# Mutating a nanobody against a NIPSNAP domain-containing protein

The target was a NIPSNAP domain-containing protein: MLTCIIRYDIDPTKRAAFEQYARNWGQCIPRNGADLIGYFSPREGSSTLAYGIYNIDDLAAYERYRASLAADPLGRENYEFAMTEKFIRAEDRTWLARVDQG

Starting nanobody (numbered sequentially, not by an antibody scheme): ELQLVESGGGLVQAGGSLTVSCAASGFTLSSYIMTWSRQAPGKERELVATIGKRGQTAYADTVKGRFTISRDNAKNTLYLQMNSLKPEDTAMYYCARQEGPFVDNDYWGQGTQVTVSG

This is the structural model for those sequences.
Amino acid sequence: MLTCIIRYDIDPTKRAAFEQYARNWGQCIPRNGADLIGYFSPREGSSTLAYGIYNIDDLAAYERYRASLAADPLGRENYEFAMTEKFIRAEDRTWLARVDQG
Amino acid sequence: ELQLVESGGGLVQAGGSLTVSCAASGFTLSSYIMTWSRQAPGKERELVATIGKRGQTAYADTVKGRFTISRDNAKNTLYLQMNSLKPEDTAMYYCARQEGPFVDNDYWGQGTQVTVSG
């Protein structure tokens, strides 16, 4: 199992738009085969740091997820929303293994 | 002019090793998530390795422990070191730059053939 952390640098004047984007992904991500942990927007300290976090079984599942997502009309609309409104200045993805807490 | 050019493919005996390369131009490799995928004749394309902007990696289970993705930022070149090669590793190997969340927006190279005999 892989945990994917998407780290965002957002435009701090457009946080509400980012939060709508995150709510839209909250619908798309689970229905296309990933286990959404959550989206997180800035609260204290940083005004620009946000995260989206989900689990996926392996790289094969990840590729199927990206293909399924490409066919989801809300996913497409949400991506265009971000490209038009430009509330995301940068993003990066990191793959992690969850440490079992027992 | 955005280009990805794979090279270094060839014929290798089972159990052998080979490194394939992907020279990028028109963009900085370390600013993007880069991948290696492979496709054998009559098979679906398989994502085998990824490297993130900060150098974090992930591998398909079919190649984990045998393949290593890396990059040389000074040469703007991506590598895939393949060890303990098996006949089932025979495929066209492609590098790609990922664009957004959708698979069909990725930018692909032309590929380099790896053939494992034995």
């Amino acid at each position: 199992m892989l945990t994917c952390i998407i780290r965002y640098d957002i435009d701090p004047t457009k946080r509400a738009a980012f939060e709508q984007y995150a709510r839209n992904w909250g619908q798309c991500i689970p229905r296309n085969g990933a286990d959404l942990i959550g989206y997180f927007s800035p609260r204290e300290g940083s005004s620009t740091l946000a995260y989206g976090i989900y689990n996926i079984d392996d790289l094969a599942a990840y590729e199927r997820y990206r293909a399924s997502l490409a066919a989801d009309p809300l996913g497409r609309e949400n991506y265009e929303f971000a490209m038009t409104e430009k509330f995301i200045r940068a993003e990066d993805r990191t793959w992690l293994a969850r440490v079992d807490q027992g | 002019e955005l280009q990805l050019v794979e090279s270094g493919g060839g014929l290798v005996q089972a159990g052998g090793s080979l490194t394939v390369s992907c020279a990028a131009s028109g963009f900085t490799l370390s600013s993007y998530i880069m991948t290696w995928s492979r496709q054998a004749p009559g098979k679906e394309r398989e994502l085998v390795a990824t490297i993130g902007k900060r150098g974090q990696t992930a591998y398909a289970d079919t190649v984990k422990g045998r393949f290593t993705i890396s990059r040389d930022n000074a040469k703007n070149t991506l590598y895939l070191q393949m060890n303990s090669l098996k006949p089932e590793d025979t495929a066209m190997y492609y590098c790609a730059r990922q664009e957004g969340p959708f698979v069909d927006n990725d930018y692909w190279g032309q590929g380099t053939q790896v053939t494992v005999s034995g």

All structures and outcomes below were computed, and none was tested in the laboratory.

## Trial 1: Q98R

The predicted effect of Q98R, in CDR3, was strongly negative. In the starting design, the binder's Gln98 lay against the target's Arg66 and hydrogen-bonded to its Arg93. With arginine there, the nanobody could not be placed reliably on the target. Repulsion from those arginines was a likely cause, and the starting design remained the reference.

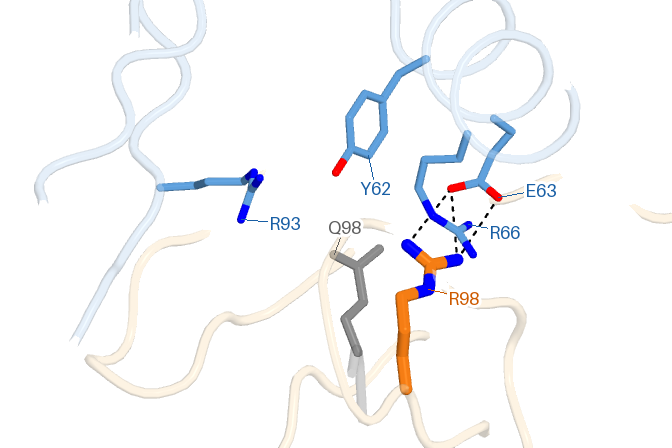
Q98R, with the old side chain in gray, the new one in orange, and target residues Tyr62, Glu63, Arg66 and Arg93 in blue. In every panel, a dashed line is a polar contact in that particular model; some don't hold up in repeat predictions, and the text doesn't count them.

## Trial 2: I33L

I33L, in CDR1, had a neutral predicted effect. Ile33 had rested on the target's Arg93, whereas leucine met its Trp95, and the binder's Gln98 gained a hydrogen bond to target Tyr62. Two hydrophobic side chains of equal size apparently found comparable packing. The mutation was not kept.

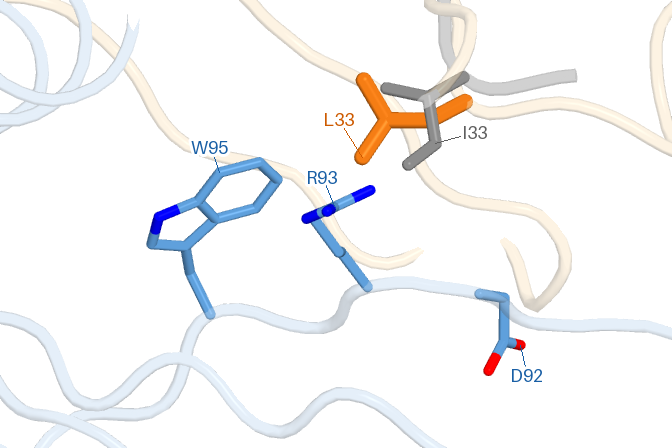
I33L beside target residues Asp92, Arg93 and Trp95.

## Trial 3: V103P

For V103P, in CDR3, the predicted effect was positive, and the variant became the reference. Valine and proline both sat against Arg66 and Ala67 on a target helix, so the contacts did not explain the gain. Proline may have suited the local bend of the loop better than valine, whose β-branched side chain favors an extended backbone.

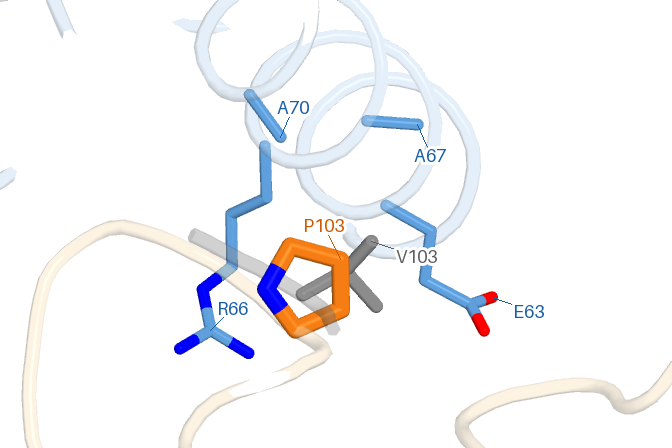
V103P with target residues Glu63, Arg66, Ala67 and Ala70.

## Trial 4: R54S/P103N

Together, R54S/P103N were neutral in the prediction, and the reference stood. In CDR2, Arg54 had formed a salt bridge with target Asp92 and a hydrogen bond with target Thr94; serine offered just a hydrogen bond to Asp92. In CDR3, Asn103 took over proline's packing against target Arg66 and Ala67, and Gln98 also settled against that arginine. Both positions seemed to accept a small polar residue, although opposing effects could have cancelled.

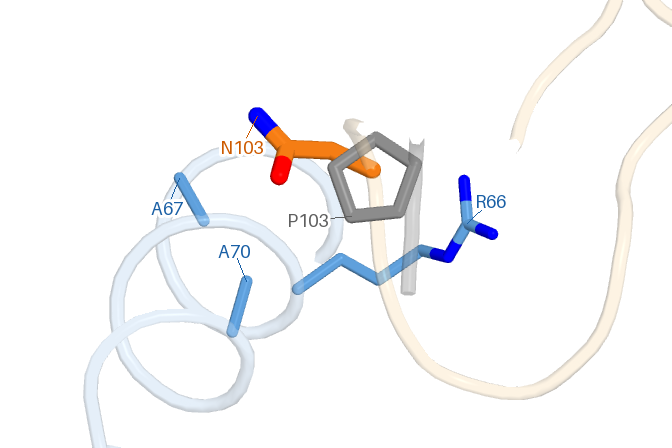
P103N with target residues Arg66, Ala67 and Ala70.

## Trial 5: K53Y/N105V

K53Y/N105V had a negative predicted effect and was set aside. In CDR2, Lys53 had hydrogen-bonded to the backbone of target Glu91. Tyrosine lost that bond, though it stayed against target Asp92 and made a backbone hydrogen bond there. In CDR3, Val105 pressed on target Tyr79, which asparagine had only grazed.

Elsewhere, the binder's Gln98 gained packing on target Arg66, but its Leu47 left target Leu59, its Arg54 lost the salt bridge to Asp92, and its Gln56 lost a hydrogen bond to the backbone of target Arg93. The bulky ring may have disturbed CDR2 along the target strand, but this trial could not separate the two mutations.

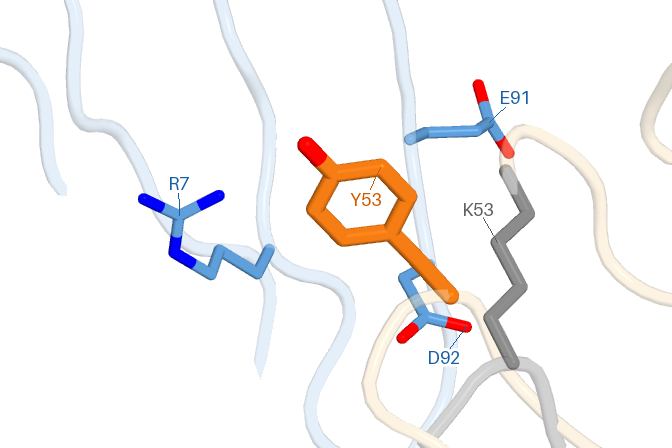
K53Y near target residues Arg7, Glu91 and Asp92.

## Trial 6: F102D

With F102D, in CDR3, the predicted effect was strongly negative. Phe102 had nestled among the target's Trp25, Leu69, Ala70, Gly75, Arg76 and Tyr79, with a backbone hydrogen bond to Arg66. Aspartate retained only the contact with Ala70. The binder's Leu47 also lost its packing on target Glu63, and new packing by its Lys53, Gln56 and Gln98 did not compensate. A short, charged side chain probably left this largely hydrophobic pocket unfilled and was costly to remove from water. The reference kept phenylalanine.

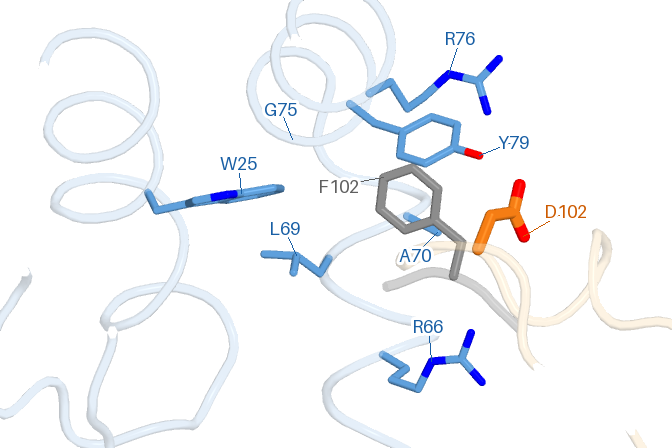
F102D among target residues Trp25, Leu69, Ala70, Arg76 and Tyr79.

## Trial 7: D106W

A large negative predicted effect followed D106W, also in CDR3. Asp106 had formed a salt bridge with target Arg66, and the tryptophan variant gave no trustworthy model of the complex. The lost charge pair, the added bulk or both could have been responsible. Aspartate stayed.

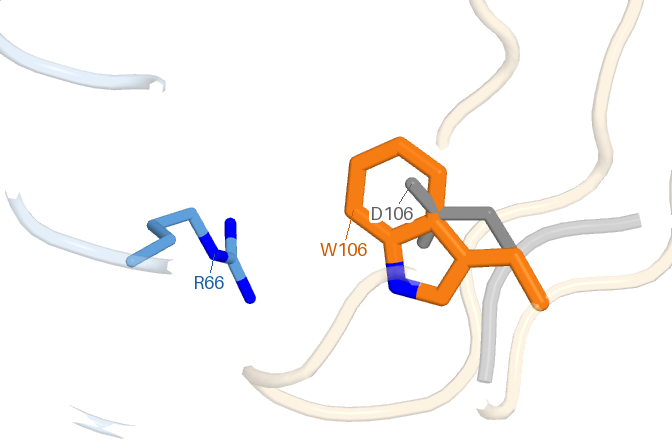
D106W and the target's Arg66.

## Trial 8: P103E

P103E was strongly negative in its predicted effect and was discarded. Pro103 had leaned on target Arg66 and Ala67, but the glutamate variant had no dependable binding orientation from which to read contacts. A long, charged side chain may have fitted this part of CDR3 poorly. Evidently, a nearby target arginine was not enough to make an acid favorable.

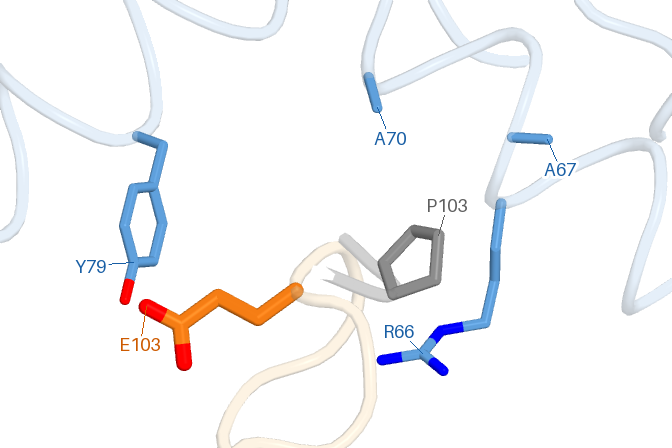
The P103E variant laid onto the earlier design's pose, with target residues Arg66, Ala67, Ala70 and Tyr79.

## Trial 9: Q98E

Q98E had a positive predicted effect and joined V103P in the new reference. In the preceding reference, the binder's Gln98 only brushed the target's Tyr62, Arg66 and Arg93. Glutamate, nearly identical in shape but negatively charged, formed salt bridges with both arginines. Charge complementarity would explain this gain as well as the loss with Q98R: the position faced a basic patch, where an acid was preferred to an amide and a base fared worst.

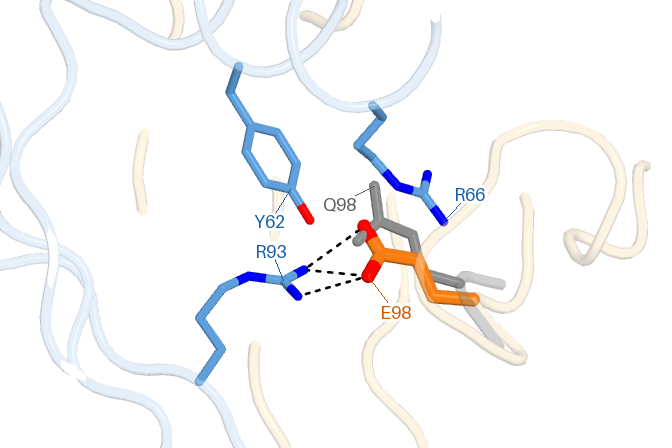
Q98E with target residues Tyr62, Arg66 and Arg93.

## Trial 10: R54A

The predicted effect of R54A, in CDR2, was neutral. In the current reference, Arg54 sat close to the like-charged Arg7 of the target, while alanine made only glancing contact with target Asp92. Removing a possible repulsion thus brought no clear benefit, suggesting that this side chain contributed little on balance. Arginine was retained.

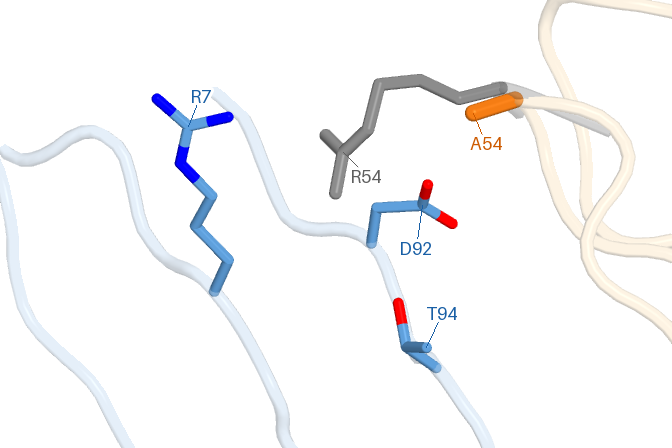
R54A near target residues Arg7, Asp92 and Thr94.

## Trial 11: P103W

P103W produced a negative predicted effect, leaving proline in the reference. Proline had touched both Arg66 and Ala67 on the target helix, whereas tryptophan met only Ala67. The much larger side chain found no new partners, and a compact residue probably fitted better between loop and helix.

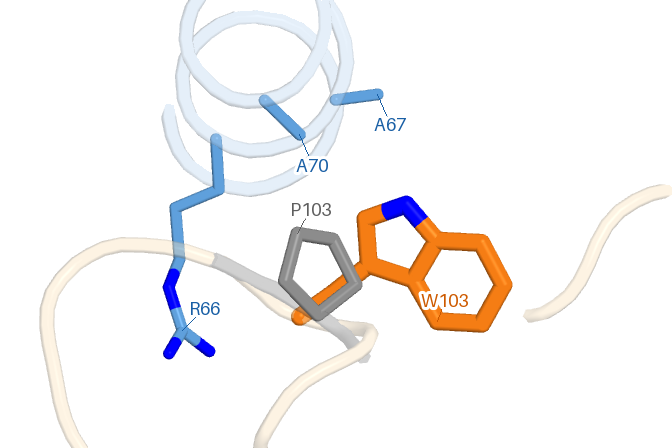
P103W beside target residues Arg66, Ala67 and Ala70.

## Trial 12: N105V

Made on its own, N105V had a negative predicted effect and was dropped. Asn105 had lain against target Tyr79, but valine merely skimmed target Arg66. The binder's Leu47 and Gly100 lost backbone hydrogen bonds to target Glu63 and Arg66, respectively. Its Pro101 traded target Trp25 for Met83, and its Arg54 gained a hydrogen bond to target Thr94. These scattered changes suggested that a β-branched residue shifted how CDR3 sat, which may also have contributed to the outcome of trial 5.

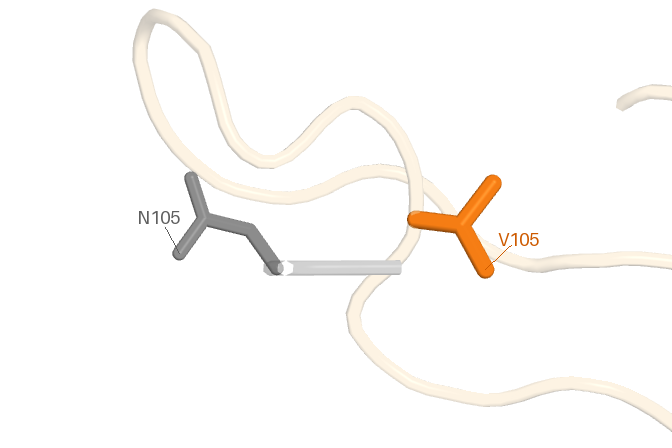
N105V, with the old binder laid onto the new pose.

## Trial 13: K53R/P103G

The pair K53R/P103G came out neutral in the prediction and was not adopted. Arg53 preserved lysine's packing and backbone hydrogen bond with target Asp92, but not the bond to Glu91. Gly103, lacking a side chain, scarcely reached target Arg66. The binder's Phe102 lost its backbone hydrogen bond to that arginine, and its Asn105 came away from target Tyr79.

The contacts did not explain why these losses cost so little. Glycine, like proline and asparagine, is common in turns, so backbone shape may have mattered more than packing at position 103.

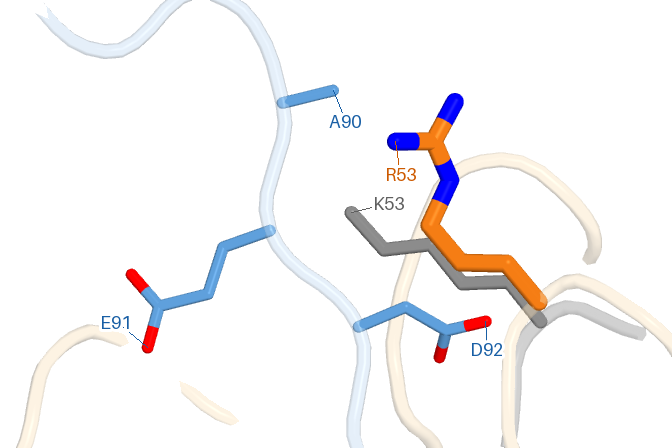
K53R with target residues Ala90, Glu91 and Asp92.

## Trial 14: N105F

For N105F, the predicted effect was neutral, and the reference was unchanged. Phenylalanine rested against target Tyr79 as asparagine had, and the binder's Glu98 added packing on target Arg66. Since this CDR3 position accepted both a small amide and an aromatic ring, valine's problem was more plausibly its shape than its hydrophobicity.

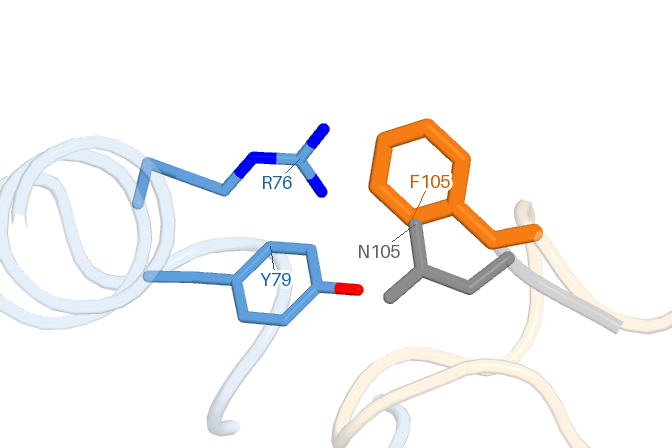
N105F near target residues Arg76 and Tyr79.

## Trial 15: F102L/D104I

F102L/D104I, both in CDR3, had a positive predicted effect, and both mutations entered the reference. Leu102 no longer reached target Trp25 or Gly75, but it kept the backbone hydrogen bond to Arg66 and the packing against Leu69, Ala70, Arg76 and Tyr79. Ile104 exchanged aspartate's salt bridge with target Arg76 for nonpolar contact with Tyr79.

Nearby, the binder's Asn105 gained a hydrogen bond to that tyrosine, its Glu98 packed against target Arg66, and its Pro103 moved from target Ala67 to Ala70. The loop may have settled more comfortably against the helices, though this trial alone could credit neither mutation.

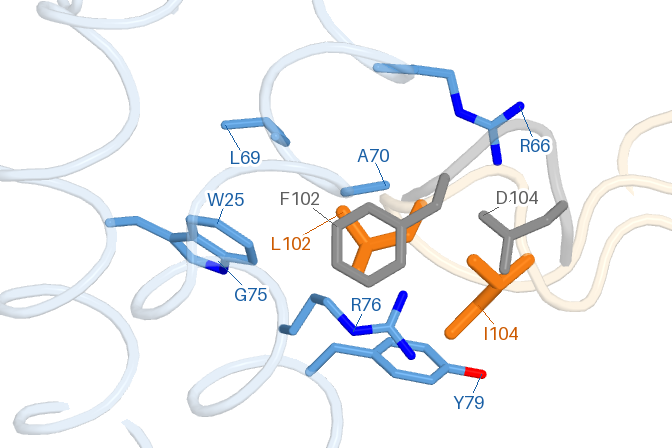
F102L/D104I among target residues Trp25, Arg66, Leu69, Ala70, Arg76 and Tyr79.

## Trial 16: L102F

Restoring phenylalanine with L102F gave a negative predicted effect, so leucine stayed. The ring made the same contacts as leucine and added target Gly75. However, the binder's Ile104 lost its packing on target Tyr79, its Asn105 lost the hydrogen bond there, and its Pro103 slid back from target Ala70 to Ala67. Leucine was therefore preferred when Ile104 was present, perhaps because the smaller side chain let its neighbors engage Tyr79.

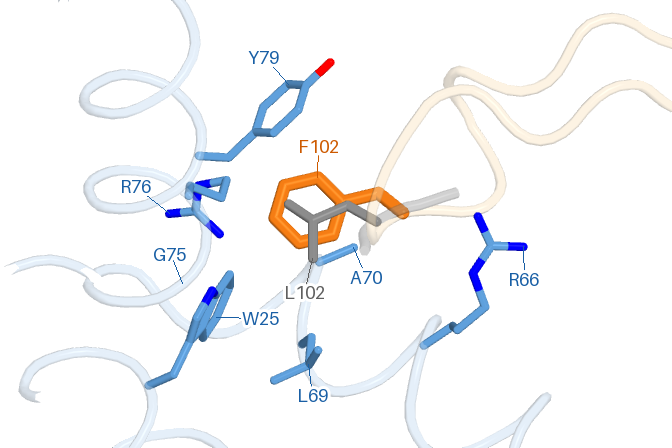
L102F among target residues Arg66, Leu69, Ala70, Gly75, Arg76 and Tyr79.

## The final design

The best design came from trial 15 and carried Q98E/F102L/V103P/D104I, all in CDR3. Relative to the start, the combined predicted effect was strongly positive, and the interface was modelled with confidence.

Final sequence: ELQLVESGGGLVQAGGSLTVSCAASGFTLSSYIMTWSRQAPGKERELVATIGKRGQTAYADTVKGRFTISRDNAKNTLYLQMNSLKPEDTAMYYCAREEGPLPINDYWGQGTQVTVSG

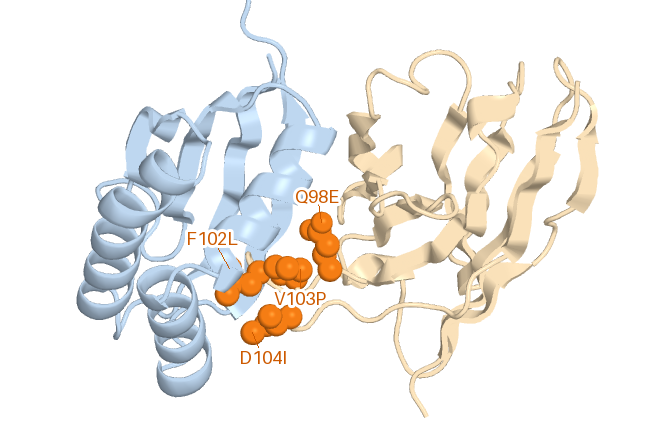
The whole final complex, with the target in pale blue, the binder in pale orange and side chains that differ from the start as orange spheres.

## What the predictions favored

The predictions favored acidic residues at binder positions 98 and 106, where Glu98 paired with the target's Arg66 and Arg93, and Asp106 with Arg66. The backbone of binder residues 100 to 102 also hydrogen-bonded to Arg66. Position 102 called for a hydrophobic side chain in the pocket around target Leu69, Ala70 and Tyr79, with leucine preferred when isoleucine occupied position 104. Proline suited position 103, where asparagine and glycine were tolerated in paired mutations, and position 105 accepted asparagine or phenylalanine against target Tyr79.

Outside CDR3, the binder's Leu47 and Ala58 covered target Leu59, while its Lys53 and Gln56 hydrogen-bonded along the target strand from Glu91 to Thr94. None of these was mutated alone, so their preferences remained open. Binder positions 33 and 54 were indifferent to the substitutions tried.

The predictions most strongly disfavored arginine at binder position 98, an acid at 102 or 103, and tryptophan in place of Asp106. They also argued against tryptophan at 103 and valine at 103 or 105. Overall, they favored negative charge placed precisely at the target's Arg66 and Arg93, beside a hydrophobic loop tip that fitted its helices.